Designing a minibinder for a bacterial HD domain-containing protein

How can a small helical protein hold on to a surface where leucine, methionine and valine lie among polar groups? Covering oily side chains releases water, but it requires matching shapes, and any polar group buried along the way needs a new partner. The target here is a bacterial HD domain-containing protein, and the binder has 68 residues. All structures and binding effects described are computed, and none is measured.

Target sequence: MVATRQSHQHDKAGDFFSRVESLDLSQEKISLLNKAQQLCQTCNNSERQNTAIEMVEILVELNLDADSLATAYLTPYYLNDLVSIDAVEEHLGNHVAVLLTGVSQMA

Starting binder: GSREFAEDLFTFGRGFALKAGLSEELEEAEEEFKQIEDPEERKKYAIKFIKNIKKKKAERKAKKKEED

Backbone model:
């Protein structure tokens, strides 16, 4: 019996891992995206996570680097004040944090 | 309805363009993006914008190297 329960349980972390695995990413990209997901999982916001995953799926096709993909994942959370720059710097490093500050910069 | 999605995607593109030093291209893209009302066309525009920024960054590097 193949005991697969993926489609019956809409675990937000499970949806993330399933969709990210299908992208066939390098370990560097997977590792950083996992950190971004872990940072945001306490938010428990399926709408924001779906947006974040969709952004990553699109941007992978444009061959962006790991820091840019992680920044993209964090963007819908950051724009809605669901994650702080300090937390991003602590968990994903300064480069991702700097990229995120540029996302919200206004003219 | 992915209007919020297109806005988030374009906003990511802003940061990407600013990091690349392409603020003039961003300003032009912002004016064009504002004029698009259809959510799917806004999404397509945002994707094209990000792709263009990546391309222009590569072209600027190539031109700088050639001028040396």
């Amino acid at each position: 019996m193949v005991a697969t329960r993926q489609s019956h349980q809409h675990d937000k972390a499970g949806d993330f891992f399933s969709r990210v695995e299908s992208l066939d990413l390098s370990q560097e990209k997977i590792s950083l995206l996992n950190k971004a997901q872990q940072l945001c999982q306490t938010c428990n916001n399926s709408e924001r996570q779906n947006t974040a995953i969709e952004m990553v799926e699109i941007l992978v096709e444009l061959n962006l680097d790991a820091d840019s993909l992680a920044t993209a994942y964090l963007t819908p959370y950051y724009l809605n004040d669901l994650v702080s720059i300090d937390a991003v710097e602590e968990h994903l490093g300064n480069h991702v944090a700097v990229l995120l500050t540029g996302v919200s910069q206004m003219a | 309805g992915s209007r919020e999605f297109a806005e988030d995607l374009f906003t990511f593109g802003r940061g990407f363009a600013l990091k690349a030093g392409l603020s003039e291209e961003l300003e032009e893209a912002e004016e064009e993006f504002k004029q698009i009302e259809d959510p799917e066309e806004r999404k397509k525009y945002a994707i094209k914008f990000i792709k263009n920024i990546k391309k222009k960054k590569a072209e600027r590097k190539a031109k700088k190297k050639e001028e040396d």

The binder begins with its first and third helices against the target. Every swap is in the binder, and each variant is built on the running best and compared with it.

What happens with F12I+L18R? Predicted affinity stays about level, and the starting design remains the running best. In the first helix, F12 lies against target M55, L59, L64, S68, T71 and A72. The smaller isoleucine gives up L64, S68 and T71 but finds T75. R18 keeps leucine's contact with target Q105 and adds hydrogen bonds to the backbone of G102 and S104, which may offset any lost packing.

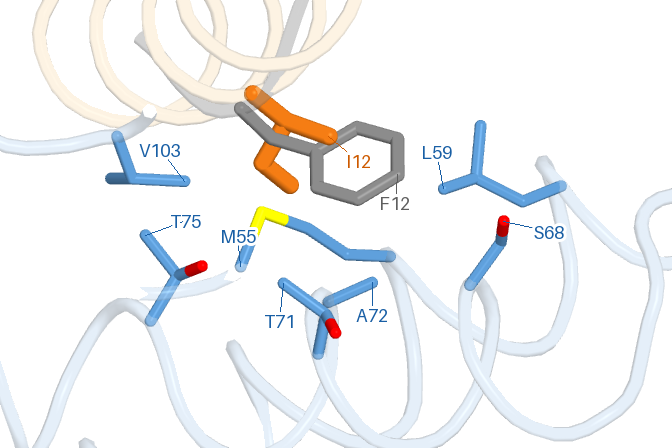
F12I beside target M55, L59, A72 and T75, with the old side chain gray, the new one orange and target residues blue, as in every close-up. The close-ups each come from a single predicted structure, whose polar contacts are dashed; only those that persist from model to model count as bonds in the text.

How does D8L+F16Y fare? The modelled interface improves, and this variant becomes the running best. In the first helix, D8 touches target P76, whereas L8 also reaches M55 and T75. Y16 rests on target L64, as phenylalanine does. Replacing a charge with hydrocarbon beside a methionine is a plausible benefit, although the tyrosine may contribute too.

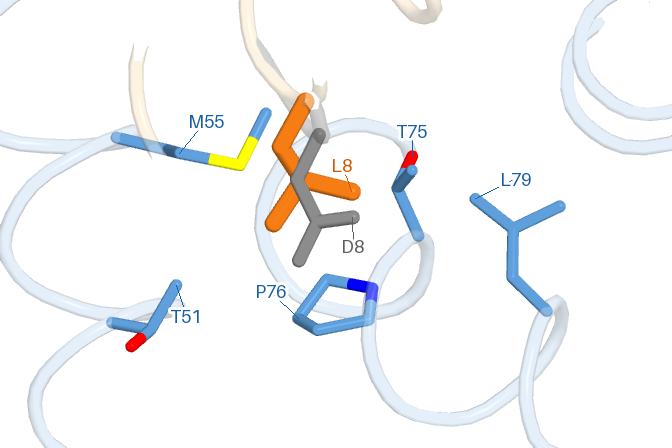
D8L near target M55, T75 and P76.

What is the effect of L8N+K61E? The pair is predicted to be tolerated, without gain, and is not kept. N8 loses target T75 but still meets M55 and P76. Position 61, in the third helix, has no lasting target contact with either charge. Position 8 therefore seems to accept a neutral polar side chain about as well as leucine.

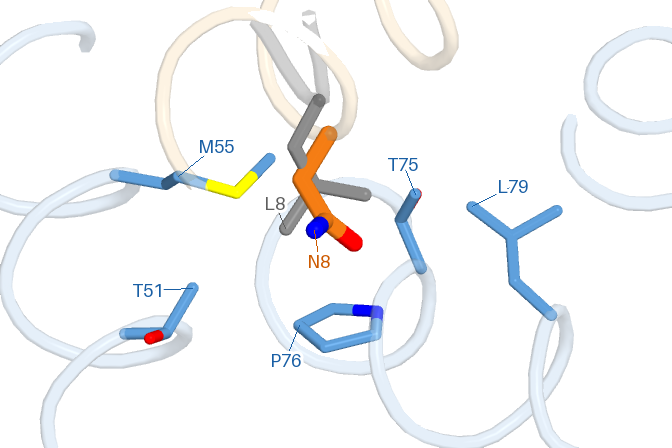
L8N near target M55, T75 and P76.

Does F5T+K54A change anything? Predicted affinity hardly moves, so the running best stands. F5 covers target T51, E54, M55 and I58, while threonine only grazes E54 and I58. In the binder's third helix, A54 lacks lysine's hydrogen bonds to the backbone of target L62 and N63. Binder L9 gains contact with target I58 and L59, perhaps compensating for these losses.

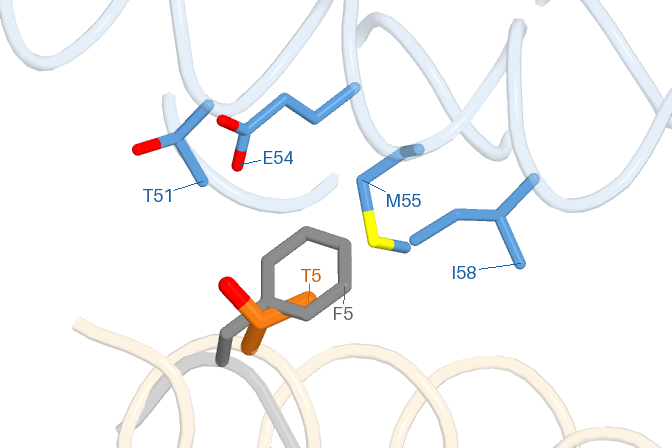
F5T beside target T51, E54, M55 and I58.

Where does I47L+K54L lead? Predicted affinity falls, and both swaps are dropped. In the third helix, I47 touches target I58 and L62, but L47 keeps only I58. L54 rests against target L62 and L64 without lysine's hydrogen bonds. Since the variant with alanine also lacks those bonds and holds level, leucine's shape at either position is a likelier cause.

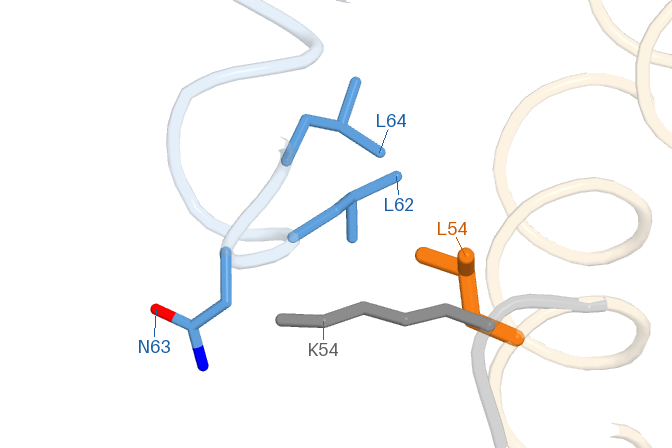
K54L beside target L62, N63 and L64.

What comes of F10L+K19S? This variant is superior by the score and takes over as the running best. Both positions are in the first helix, and position 10 stays off the target before and after. K19 lies against target V98 and L99, while serine only brushes these and G102. Binder T11 gains target A107, and binder I50 gains target L64. Removing a long, charged side chain from oily neighbours may help, but neither swap is tested alone.

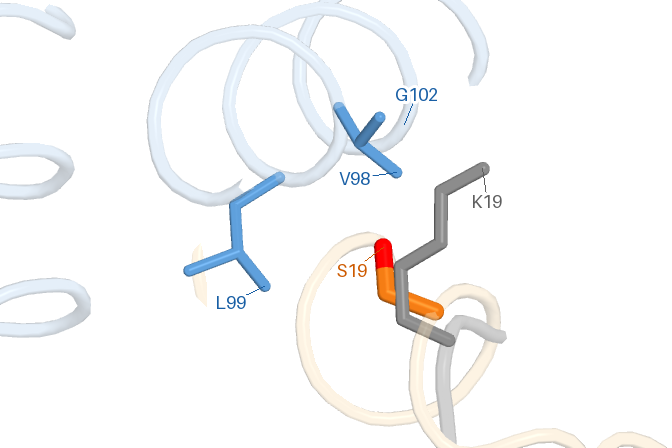
K19S near target V98, L99 and G102.

How does the binder respond to F12S+Y16A? Predicted affinity decreases sharply, and the variant is discarded. It has no reliable modelled placement, so its contacts are unknown. The swaps remove the ring that spans the target patch from M55 to A72 and the ring on target L64. Serine and alanine probably leave too little hydrocarbon to seat the first helix.

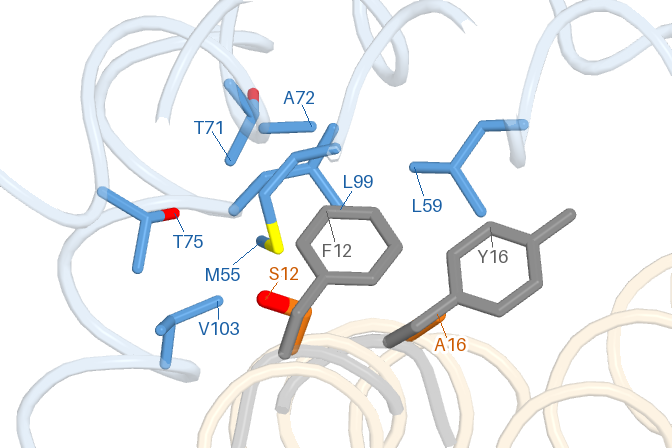
F12S+Y16A laid onto the earlier design's pose, near target M55, L59, T71 and A72.

What does L8F+S19K do? The modelled interface deteriorates, leaving the running best unchanged. F8 adds target T51 and L79 to leucine's contacts, and the restored K19 touches target V98 and L99 and hydrogen-bonds to H95. However, binder T11 leaves target M106 and A107, and F12 leaves target M55. The larger side chains may gain their own contacts by shifting the rest of the helix.

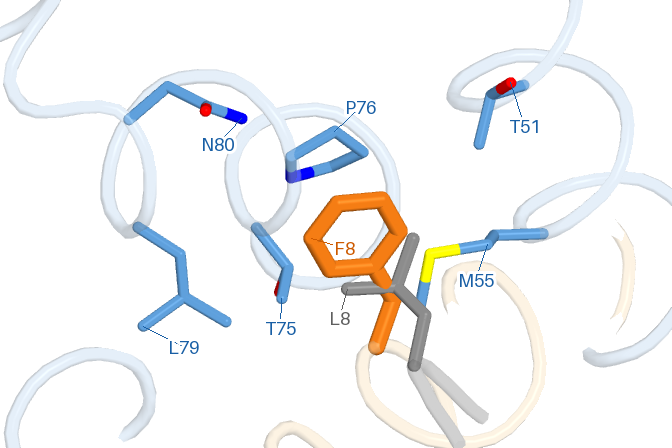
L8F among target T51, M55, T75, P76 and L79.

What is the result of F12V+L18N? The swaps are predicted to be tolerated but are not carried forward. Of the ring's target partners, V12 retains only M55 and A72, and it adds T75. N18 hydrogen-bonds to the backbone of target G102 and meets Q105, both of which leucine merely skims. Binder R14 and Y16 also gain backbone hydrogen bonds, to target V103 and S68 respectively. As with isoleucine, new polar contacts may balance a smaller residue at position 12.

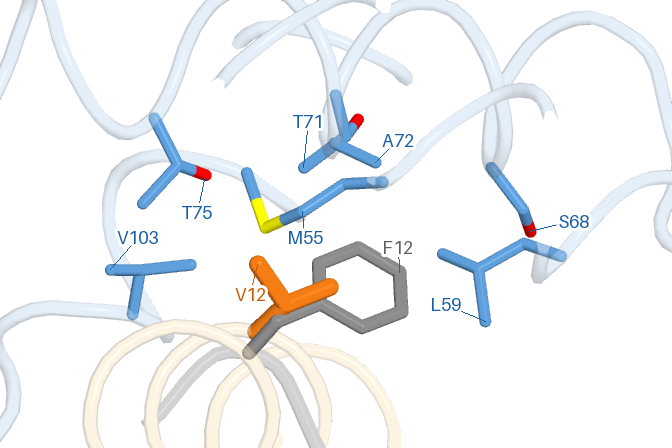
F12V near target M55, A72 and T75.

How does G15A+L26M compare? Predicted affinity rises, and both swaps join the running best. Alanine's methyl group settles against target G102 and V103, which glycine hardly reaches, and alanine generally favors a helix. From the second helix, M26 makes firmer contact with target M106 than leucine does. Binder R14 also gains a hydrogen bond to the M106 backbone. Either swap could be tightening this end of the interface.

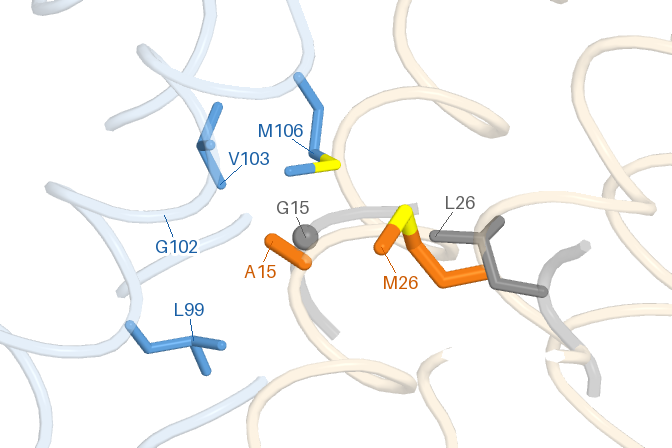
G15A+L26M near target G102, V103 and M106.

What follows from E7Q+T11D? The pair is predicted to be damaging and is set aside. Position 7, in the first helix, makes no persistent target contact in either form. T11 sits against target V103, M106 and A107, whereas D11 meets L79 and V103. Binder R14 also loses its hold on target M106. A carboxylate among these nonpolar residues is probably costly, because it sheds water without finding a charged partner.

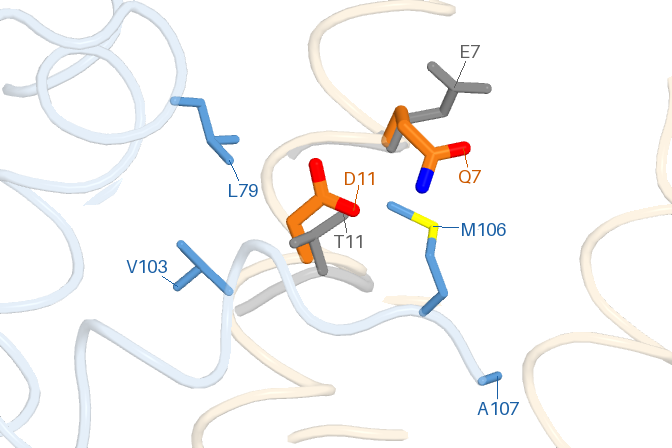
T11D+E7Q, with target L79, V103, M106 and A107 drawn.

What does R3L+I50F bring? Predicted affinity falls steeply, and neither swap stays. Near the binder's N-terminus, R3 lies on target L79, which leucine only grazes. In the third helix, F50 has the same target partners as isoleucine: L59, L62 and L64. Binder F12 shifts off target L64 toward M55 and V103. The new ring may crowd its neighbours, though these contacts do not clearly explain so large a drop.

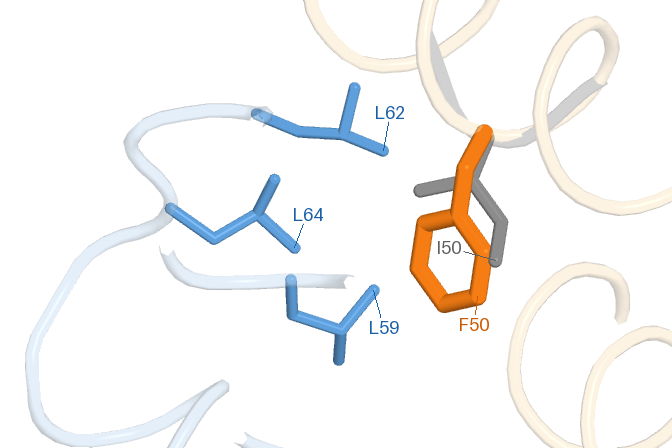
I50F against target L59, L62 and L64.

Does A15G+E27L make a difference? The variant is about equal by the score, so the running best stays. Glycine loosens the contact with target G102 and V103, and position 27, in the second helix, remains away from the target. This hints that M26 matters more than A15 in the earlier gain, although L27 could be masking a loss.

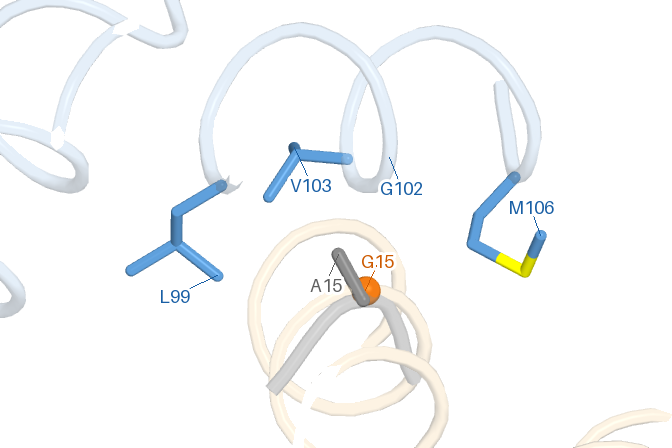
A15G near target G102, V103 and M106.

How does R14H+Y16K turn out? The modelled interface deteriorates markedly, and the variant is dropped. H14 still touches target M106 but lacks arginine's hydrogen bond to its backbone. K16 trades the ring's contact with target L64 for a hydrogen bond to S68, and binder I50 loses L64 as well. Uncovering that leucine, losing the backbone bond, or both may be responsible.

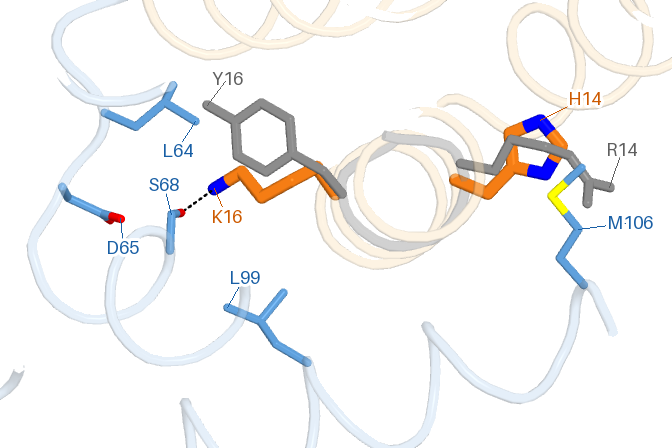
Y16K+R14H near target L64, S68 and M106.

What about L8F+I50F? Predicted affinity decreases greatly, and the running best holds. The variant yields no trustworthy binding arrangement. In the running best, L8 touches target M55 and I50 nestles against target L59, L62 and L64. Each phenylalanine has already appeared in an inferior variant, which suggests limited room for rings at these positions.

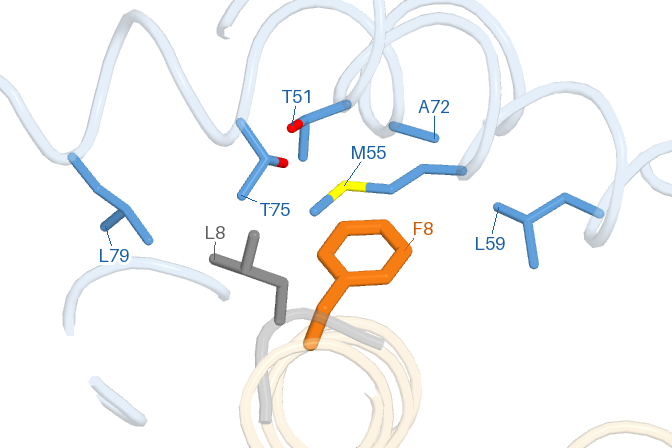
L8F near target M55, T75 and L79.

What happens under F5L+L9F? The variant is far inferior by the score and is not kept. L5 makes only glancing contact with target T51, E54 and M55. One helical turn along, F9 keeps leucine's target partners M55 and I58 and adds L59, while binder T11 loses target M106 and A107. Because the variant with a small threonine at position 5 is tolerated, extra bulk at position 9 is a reasonable suspect.

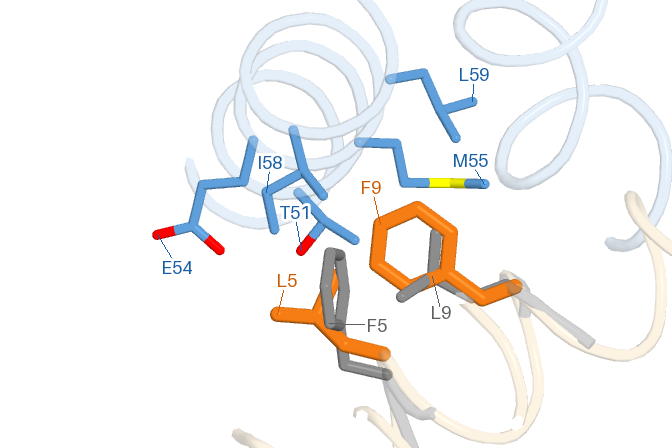
F5L+L9F near target T51, E54, M55, I58 and L59.

How does F5W+F12L perform? It is predicted to be severely damaging, and the running best is retained. Despite its size, W5 keeps only target I58 from phenylalanine's contacts. L12 holds target L59, T71 and A72 and gains M55, but loses L64 and S68. Variants with isoleucine or valine at position 12 hold level, so an ill-fitting tryptophan may matter more, although leucine's different branching could also count.

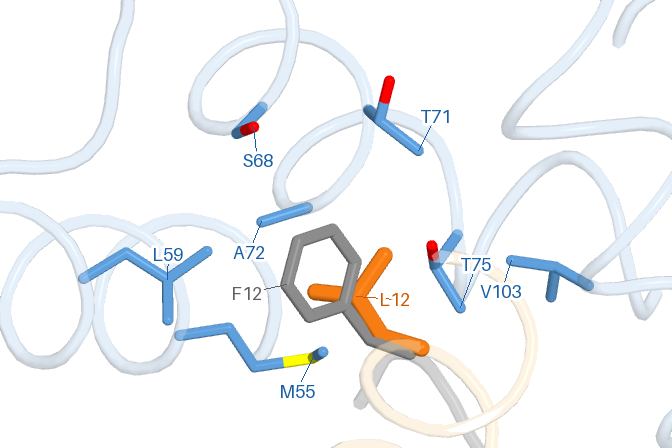
F12L near target M55, L59, T71 and A72.

What is the outcome of F5Y+F12N? Predicted affinity falls a long way, and the swaps are discarded. Y5 hydrogen-bonds to target E54 but leaves M55 and I58. N12 hydrogen-bonds to target T75 and the A72 backbone, while giving up L59, L64, S68 and T71. Binder R14 also loses target M106. The new bonds apparently cannot repay the lost nonpolar packing.

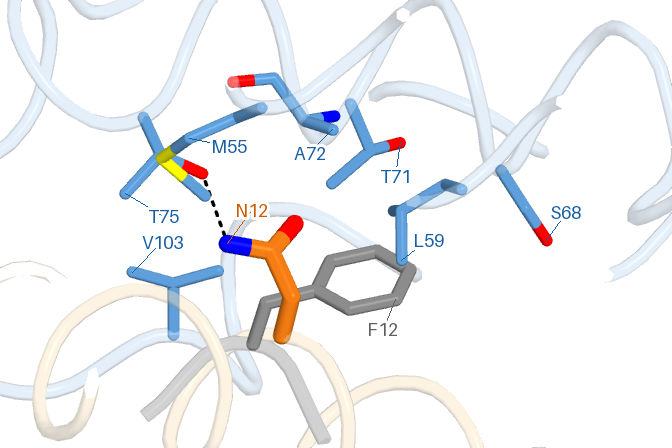
F12N near target M55, L59, A72 and T75.

The best design overall carries D8L+F10L+G15A+F16Y+K19S+L26M. Its predicted affinity is far above that of the starting binder, and its interface is modelled with confidence.

Final binder: GSREFAELLLTFGRAYALSAGLSEEMEEAEEEFKQIEDPEERKKYAIKFIKNIKKKKAERKAKKKEED

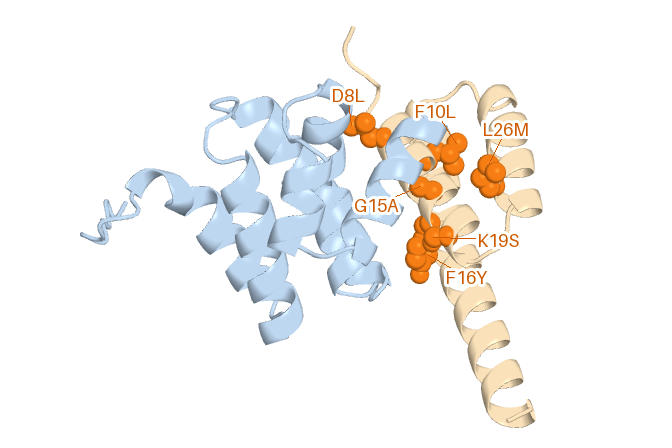
The whole final complex, with the target pale blue, the binder pale orange and side chains that differ from the start as orange spheres.

The predictions favor a largely nonpolar face, though paired swaps leave individual contributions uncertain. Binder F5, L8 and L9 cover the area around target M55 and I58, while F12 spans target L59, L64, S68, T71 and A72. Position 12 appears to need a hydrophobic side chain, with isoleucine or valine tolerated alongside a polar residue at 18. Position 5 can accept threonine, and position 8 asparagine. Binder Y16 and the branched I47 and I50 cover the stretch from target I58 to L64.

Around target G102, V103 and M106, the predictions favor an uncharged T11, a small residue at 15, serine at 19 and methionine at 26. Binder R14 and K54 supply hydrogen bonds to the target backbone, though those from K54 seem dispensable. The changes to avoid, judging by the computed results, are rings at 8, 9 or 50, tryptophan or tyrosine at 5, a charge at 11 or 16, and small polar residues at 12.